User: The target is an archaeal NIPSNAP domain-containing protein: MIMVSYGRFKEFKANLWQDWFNKEGNIQKLKEALPNGAKYLGAYLIVNGTADYDFEIWYELDNWAVIDVWRDHAKWYEFYEEKVKEIGVFDKWTRSRFLRTIHDVIVFEPKP

The starting design is a 65-residue minibinder: SEEELEELIEEMQEKIEELIENGVTHPIDIFAQAVDLAHDFAGDNAKKYMDALSILKSLTEEALQ

Modelled complex:
């Protein structure tokens, strides 16, 4: 299961967001903030004129029970606050999109 | 507030029922198509968003049992 976080930059803030991901150690901080069962896959800028939003961050989840684990993962919220302060501007319109492989059998996700 | 949470649950249940009636039966597809309700509830509050996602997941599981 894939979770894609996406959104828009505040005016003139795209470079700050990009610079954060390119700074040594910052991707590692993000990876360390993730709960068990979630993996960082990559961060992407949307190239000119191809979408209504500016960026994507891709995560792989072992299954959707990881959502409950993530909800209770205090380290993620500590990291989130630090990231907002560090880049000086958080995009207030962060949304999530969820993807599954087309090869999934129709099955209820296991209960946590 | 408790009222806001009850309204969220009702909206999510209605959306889930609508999706099932329209032939959306994969639990992840139902969840993914209703996730904007969680975003609208939470605004830019990350904990509130993850709480709403967990609620949506539980409601989707209940609707398909």
């Amino acid at each position: 299961m894939i979770m894609v976080s996406y959104g828009r930059f505040k005016e003139f803030k795209a470079n700050l967001w990009q610079d954060w991901f390119n700074k040594e150690g910052n991707i590692q901080k993000l990876k360390e903030a993730l709960p068990n069962g979630a993996k960082y896959l990559g961060a992407y800028l949307i190239v000119n004129g191809t979408a209504d939003y500016d960026f994507e961050i891709w995560y792989e989840l072992d299954n959707w029970a990881v959502i409950d684990v993530w909800r209770d993962h205090a380290k993620w919220y500590e990291f989130y606050e630090e990231k907002v302060k560090e880049i000086g501007v958080f995009d207030k319109w962060t949304r999530s999109r969820f993807l599954r492989t087309i090869h999934d059998v129709i099955v209820f996700e296991p209960k946590p | 507030s408790e009222e806001e949470l009850e309204e969220l649950i009702e909206e999510m249940q209605e959306k889930i029922e609508e999706l099932i009636e329209n032939g959306v039966t994969h639990p992840i597809d139902i969840f993914a198509q209703a996730v904007d309700l969680a975003h609208d509830f939470a605004g830019d509050n990350a904990k509130k968003y993850m709480d709403a996602l967990s609620i949506l997941k539980s409601l989707t599981e209940e609707a398909l049992q």

Where do they meet?

Advisor: The binder's second and third helices lie across a target surface that includes helical W64, I67, D68, W70, R71, Y77 and Y80, strand residues R95, S96 and F98, and loop residue R100. All structures and binding changes here are computed, with no measurement to confirm them.

User: Binder H39 rests against target R95, while K57 touches target W64 and forms a salt bridge with D68. What does H39V/K57W do?

Advisor: This mutant is far less likely to bind, by the model. It cannot be placed reliably on the target, so there are no contacts to explain why.

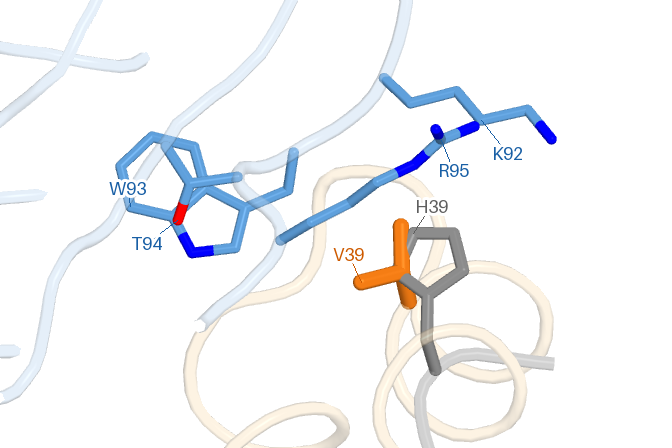
H39V is shown near target W93, T94 and R95, with the old side chain gray, the new one orange and the target's residues blue. These views use one predicted model apiece and draw its polar contacts as dashes; some don't hold up in repeat predictions, and the text doesn't count them.

User: What about D29T/E61Y? Binder D29 forms a salt bridge with target R100, and E61 lies against target W64.

Advisor: It is predicted to bind much more weakly than the start. Y61 still touches target W64, but T29 offers R100 only a hydrogen bond. Losing the charge pair may be the cost.

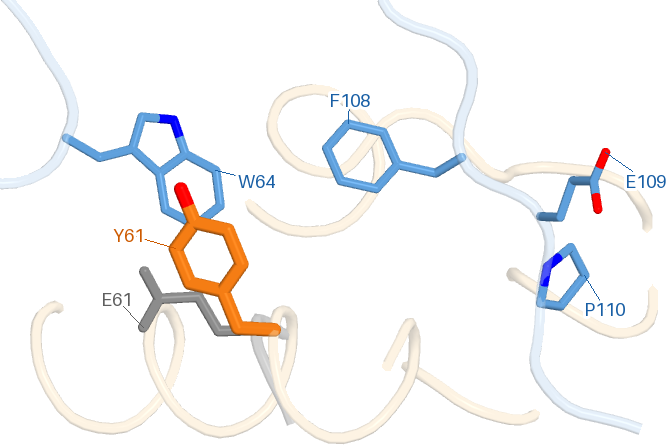
E61Y is shown with target W64 and F108.

User: In helix 3, Y49 hydrogen-bonds to target S96, and M50 sits among target I67, W70, R71 and Y77. How does Y49F/M50W fare?

Advisor: It is expected to be a stronger binder and becomes the current lead. F49 hardly reaches target S96, which now hydrogen-bonds to binder H39. W50 keeps the methionine's partners and adds target M3. The larger ring probably fills this mostly nonpolar pocket better, though neither mutation is tested alone.

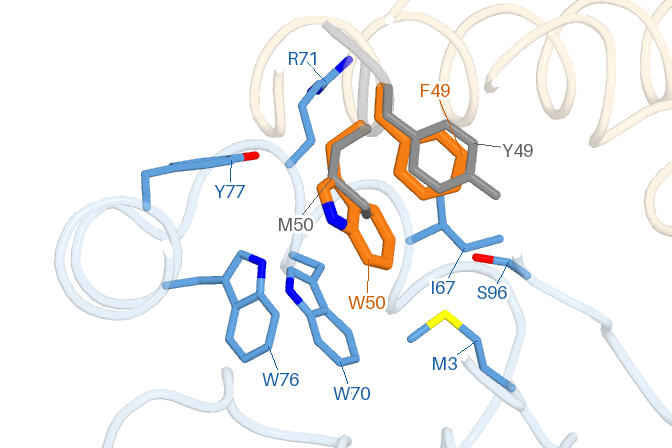
Y49F/M50W is shown with target M3, I67, W70, R71, Y77 and S96.

User: And D29Q/E61Y, where the old residues meet target R100 and W64 respectively?

Advisor: The pair is predicted to weaken binding greatly relative to the current lead. Q29 only grazes target R100, and Y61 lies against target F108. A neutral amide probably cannot replace the salt bridge, although the tyrosine may share the blame.

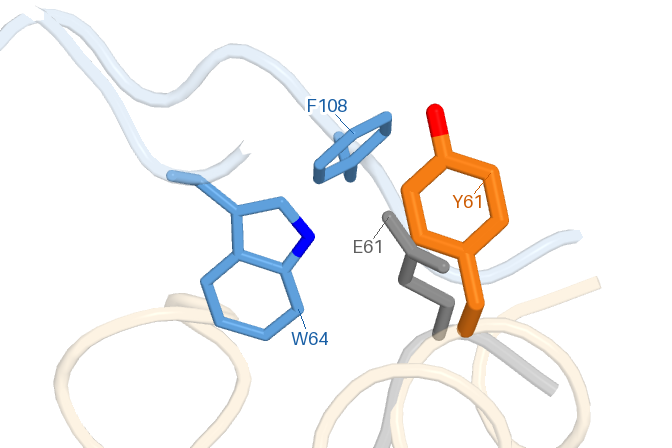
E61Y appears beside target W64 and F108.

User: Binder D36 and D40, in helix 2, both form salt bridges with target R95. What happens with D36N/D40N?

Advisor: The mutant is predicted to bind more weakly. Both asparagines hydrogen-bond to target R95, but the salt bridges are gone. Because the side chains keep nearly the same shape, charge seems to be what matters.

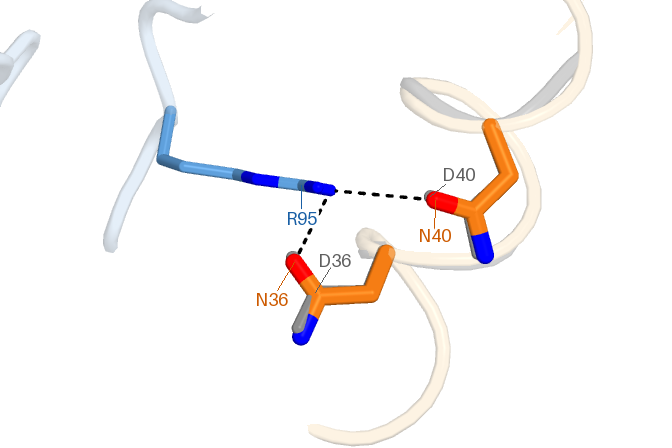
D36N/D40N is shown with target R95.

User: The binder's loop residue H26 touches target R100 and I106 and hydrogen-bonds to the D104 backbone. Binder E61 meets target W64. What of H26D/E61D?

Advisor: A much weaker binder is expected. D26 gains a salt bridge with target R100 but loses I106 and D104. D61 hydrogen-bonds to target W64, while binder P27 loses contact with that ring. The new polar bonds apparently do not repay the lost packing.

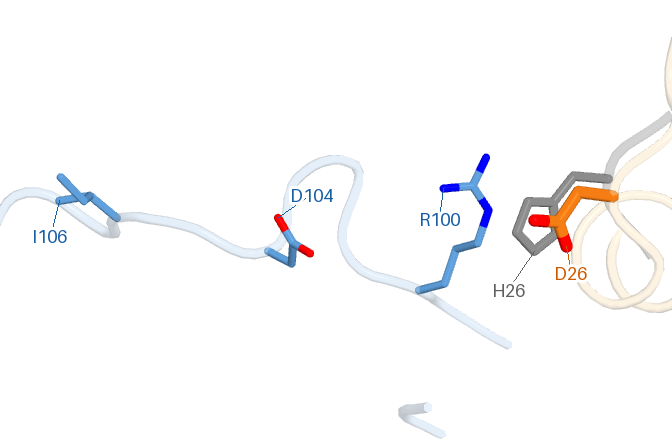
H26D is shown with target R100, D104 and I106.

User: How about E6K/H26N, which changes that same histidine and a helix 1 residue with no lasting target contact?

Advisor: By the model, it is less likely to bind. K6 makes no lasting contact either, and N26 keeps only target R100. Both replacements for histidine lose target I106 and D104, suggesting that its ring suits this spot.

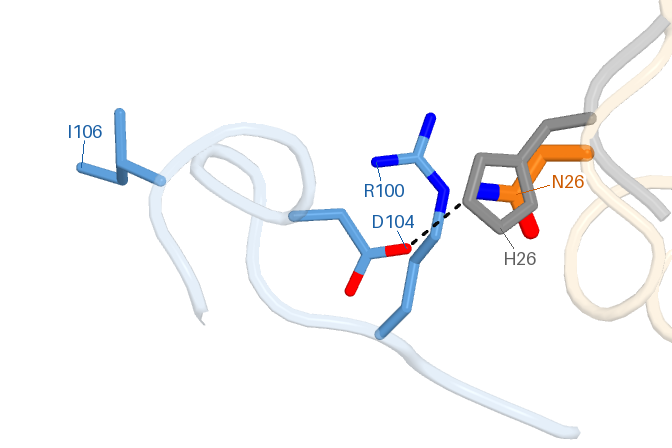
H26N is shown with target R100, D104 and I106.

User: Binder K47 touches target Y77 and hydrogen-bonds to the R71 backbone. Binder K57 lies along target W64 and I67 and pairs with D68. What does K47T/K57I do?

Advisor: It is predicted to weaken binding sharply. T47 scarcely reaches target Y77, and I57 keeps target W64 and I67 but loses D68. Lysine probably suits position 57 by supplying both a nonpolar stem and a charged tip, though the losses at 47 may also count.

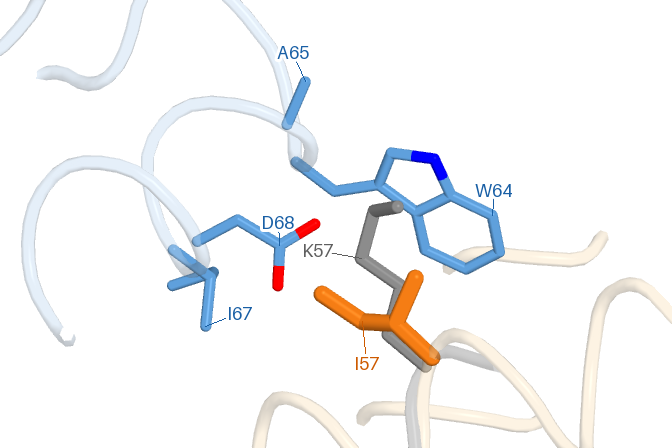
K57I is shown with target W64, I67 and D68.

User: And D51W/K57N? Binder D51 rests on target R71, and K57 has the contacts just described.

Advisor: This mutant is expected to be a far weaker binder. W51 still touches target R71, while N57 hydrogen-bonds to target W64 but loses I67 and D68. The missing salt bridge is again a plausible cause.

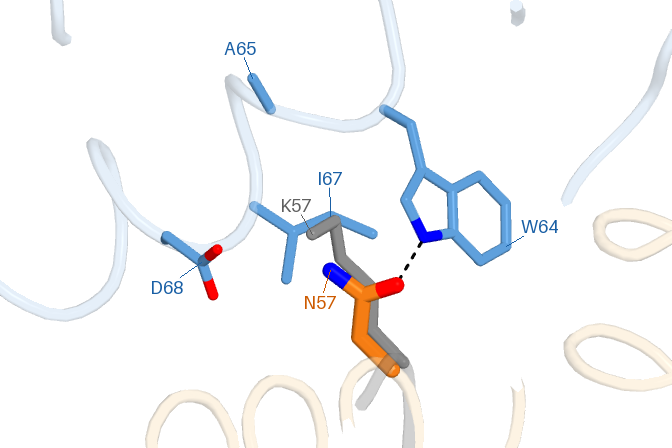
K57N is shown with target W64, I67 and D68.

User: F31 in helix 2 contacts target W64, I67 and F98, and T60 in helix 3 also touches W64. What about F31L/T60I?

Advisor: It is predicted to bind more tightly, so both mutations join Y49F/M50W in the current lead. L31 keeps target W64 and F98, and I60 stays on W64. Binder L53 now reaches target I67 and F98, and binder E61 hydrogen-bonds to W64. The nonpolar side chains may fit together better, but the credit cannot be divided.

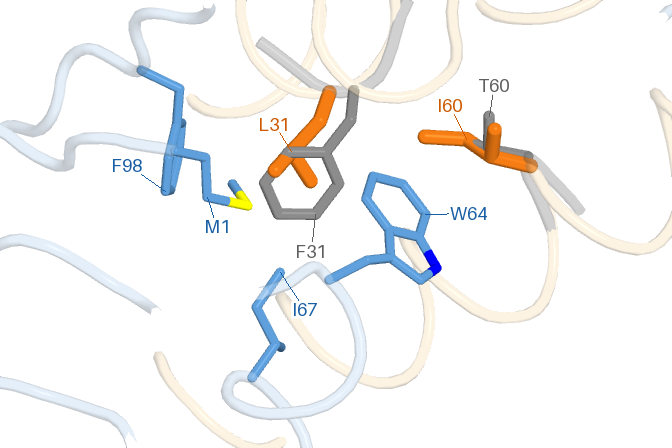
F31L/T60I is shown with target M1, W64, I67 and F98.

User: Binder D36 pairs with target R95, while F49 only brushes target S96. How does D36T/F49N do?

Advisor: The model makes it much less likely to bind than the current lead. T36 has no stable target contact, N49 just grazes target W93, and binder H39 loses its hydrogen bonds to target T94 and S96. This fits a need for negative charge at 36, although removing the ring at 49 could also hurt.

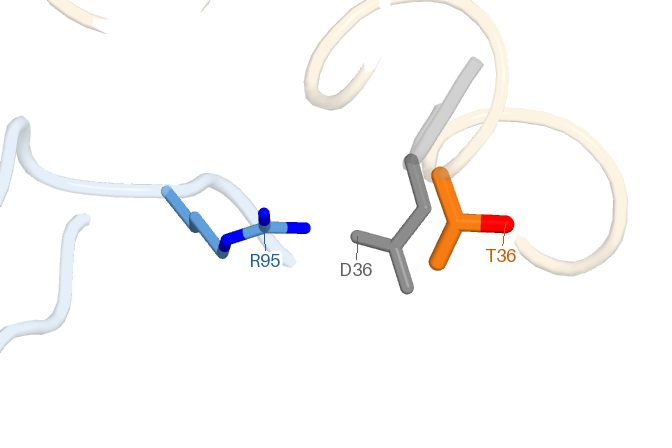
D36T is shown with target R95.

User: What about D29W/D51W, replacing the aspartates that meet target R100 and R71?

Advisor: Binding is predicted to weaken. W29 has no consistent partner, and W51 makes little contact with target R71. The added bulk seems to find no pocket, and the salt bridge to target R100 is lost.

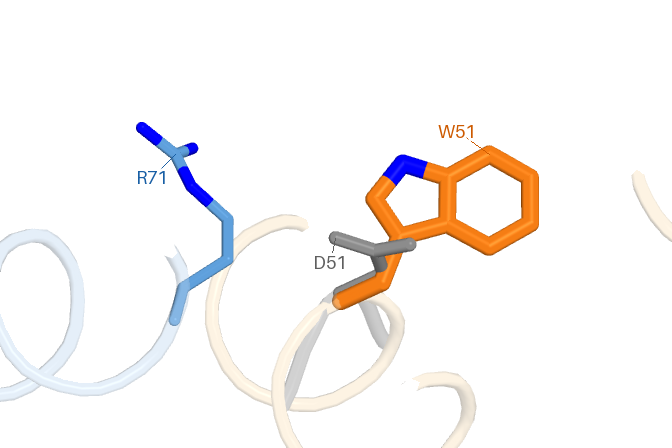
D51W is shown with target R71.

User: Binder W50 occupies its pocket, and S54 hydrogen-bonds to target D68 and R71. What does W50L/S54W do?

Advisor: It is expected to be a weaker binder. L50 loses target M3 and I67. W54 still meets target D68 and R71, but binder L31 loses its packing on target W64, and binder E61 its hydrogen bond there. Leucine may underfill the pocket, while the new tryptophan may disturb its neighbours.

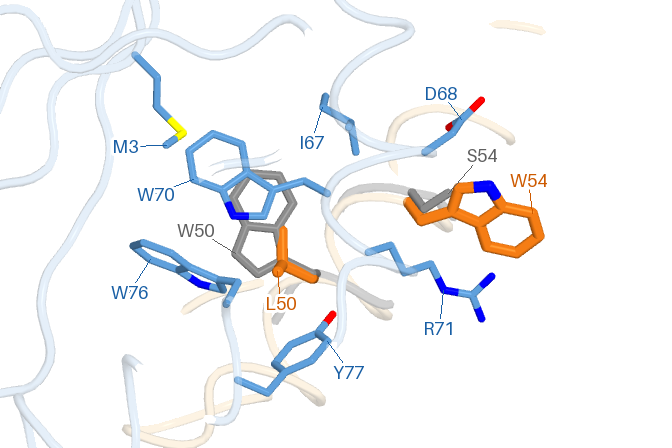
W50L/S54W is shown with target M3, I67, D68, W70, R71 and Y77.

User: Early in helix 3, A46 touches target Y77 and Y80, and K47 touches Y77. How does A46L/K47L fare?

Advisor: The mutant is predicted to bind more weakly. Both leucines keep the same target partners, and binder H26 loses a distant contact with target D104. The contacts offer no clear explanation.

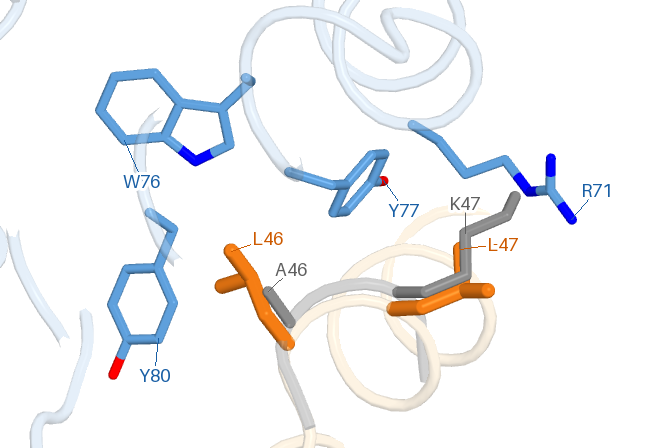
A46L/K47L is shown with target R71, W76, Y77 and Y80.

User: And M12L/A46P? M12 in helix 1 has no lasting target contact, and A46 meets those two tyrosines.

Advisor: This pair is predicted to strengthen binding and is carried into the current lead. L12 remains off the interface and P46 touches the same tyrosines, so the contacts do not explain the gain. Proline might stiffen the start of helix 3, or leucine might help the binder's own fold.

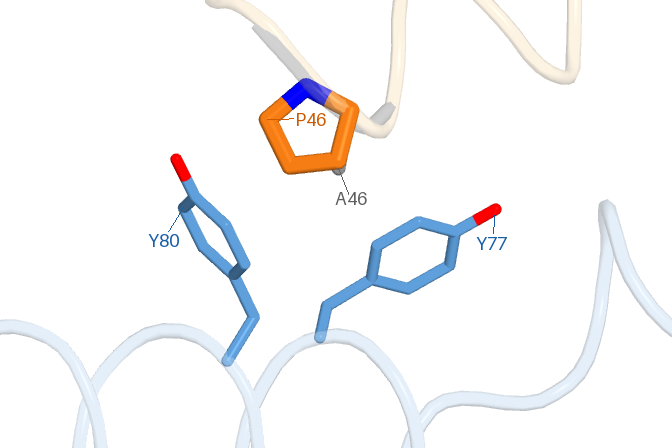
A46P is shown with target Y77 and Y80.

User: Binder P46 sits against target Y77 and Y80, and L53 against target I67 and F98. What happens with P46M/L53Q?

Advisor: It is predicted to bind far more weakly. M46 keeps both tyrosines, but Q53 loses target F98, and binder S54 loses its hydrogen bond to target R71. A polar amide probably suits this nonpolar patch poorly, and removing the proline may contribute.

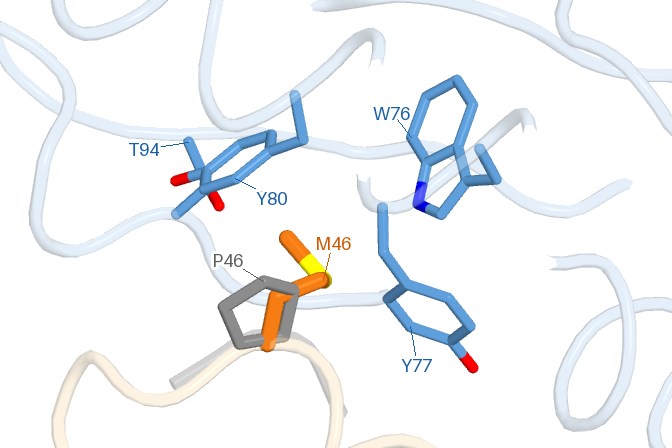
P46M is shown with target W76, Y77 and Y80.

User: Which design comes out best overall?

Advisor: The one carrying M12L/F31L/A46P/Y49F/M50W/T60I, which is expected to be a much stronger binder than the start: SEEELEELIEELQEKIEELIENGVTHPIDILAQAVDLAHDFAGDNPKKFWDALSILKSLIEEALQ

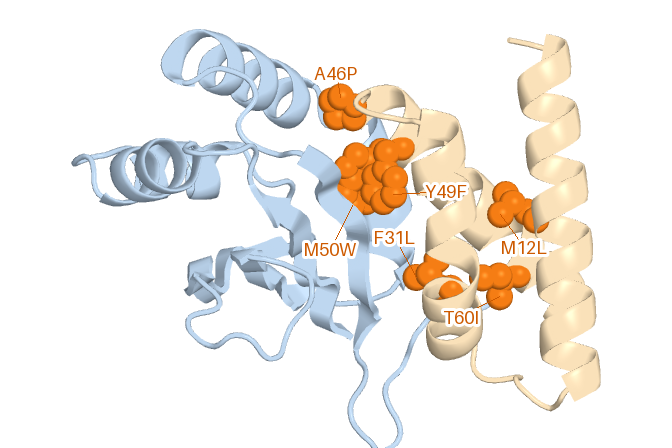
The final complex is shown with the target pale blue, the binder pale orange and the side chains that differ from the start as orange spheres.

User: What does this target want from a binder?

Advisor: The predictions favor a nonpolar centre flanked by charge pairs, though paired mutations make each position's role an inference. In the centre, they favor tryptophan at binder position 50 for the target pocket of M3, I67, W70, R71 and Y77. Aliphatic side chains at 31, 53 and 60 suit the patch of target W64, I67 and F98, and a compact proline at 46 suits target Y77 and Y80.

Around that centre, they favor aspartate at 29 for target R100, aspartates at 36 and 40 for target R95, and lysine at 57 for target D68, with binder H26, H39, S54 and E61 retained. They argue against neutralizing those salt bridges, making position 53 polar, or adding bulky aromatic rings at 29, 51, 54, 57 or 61.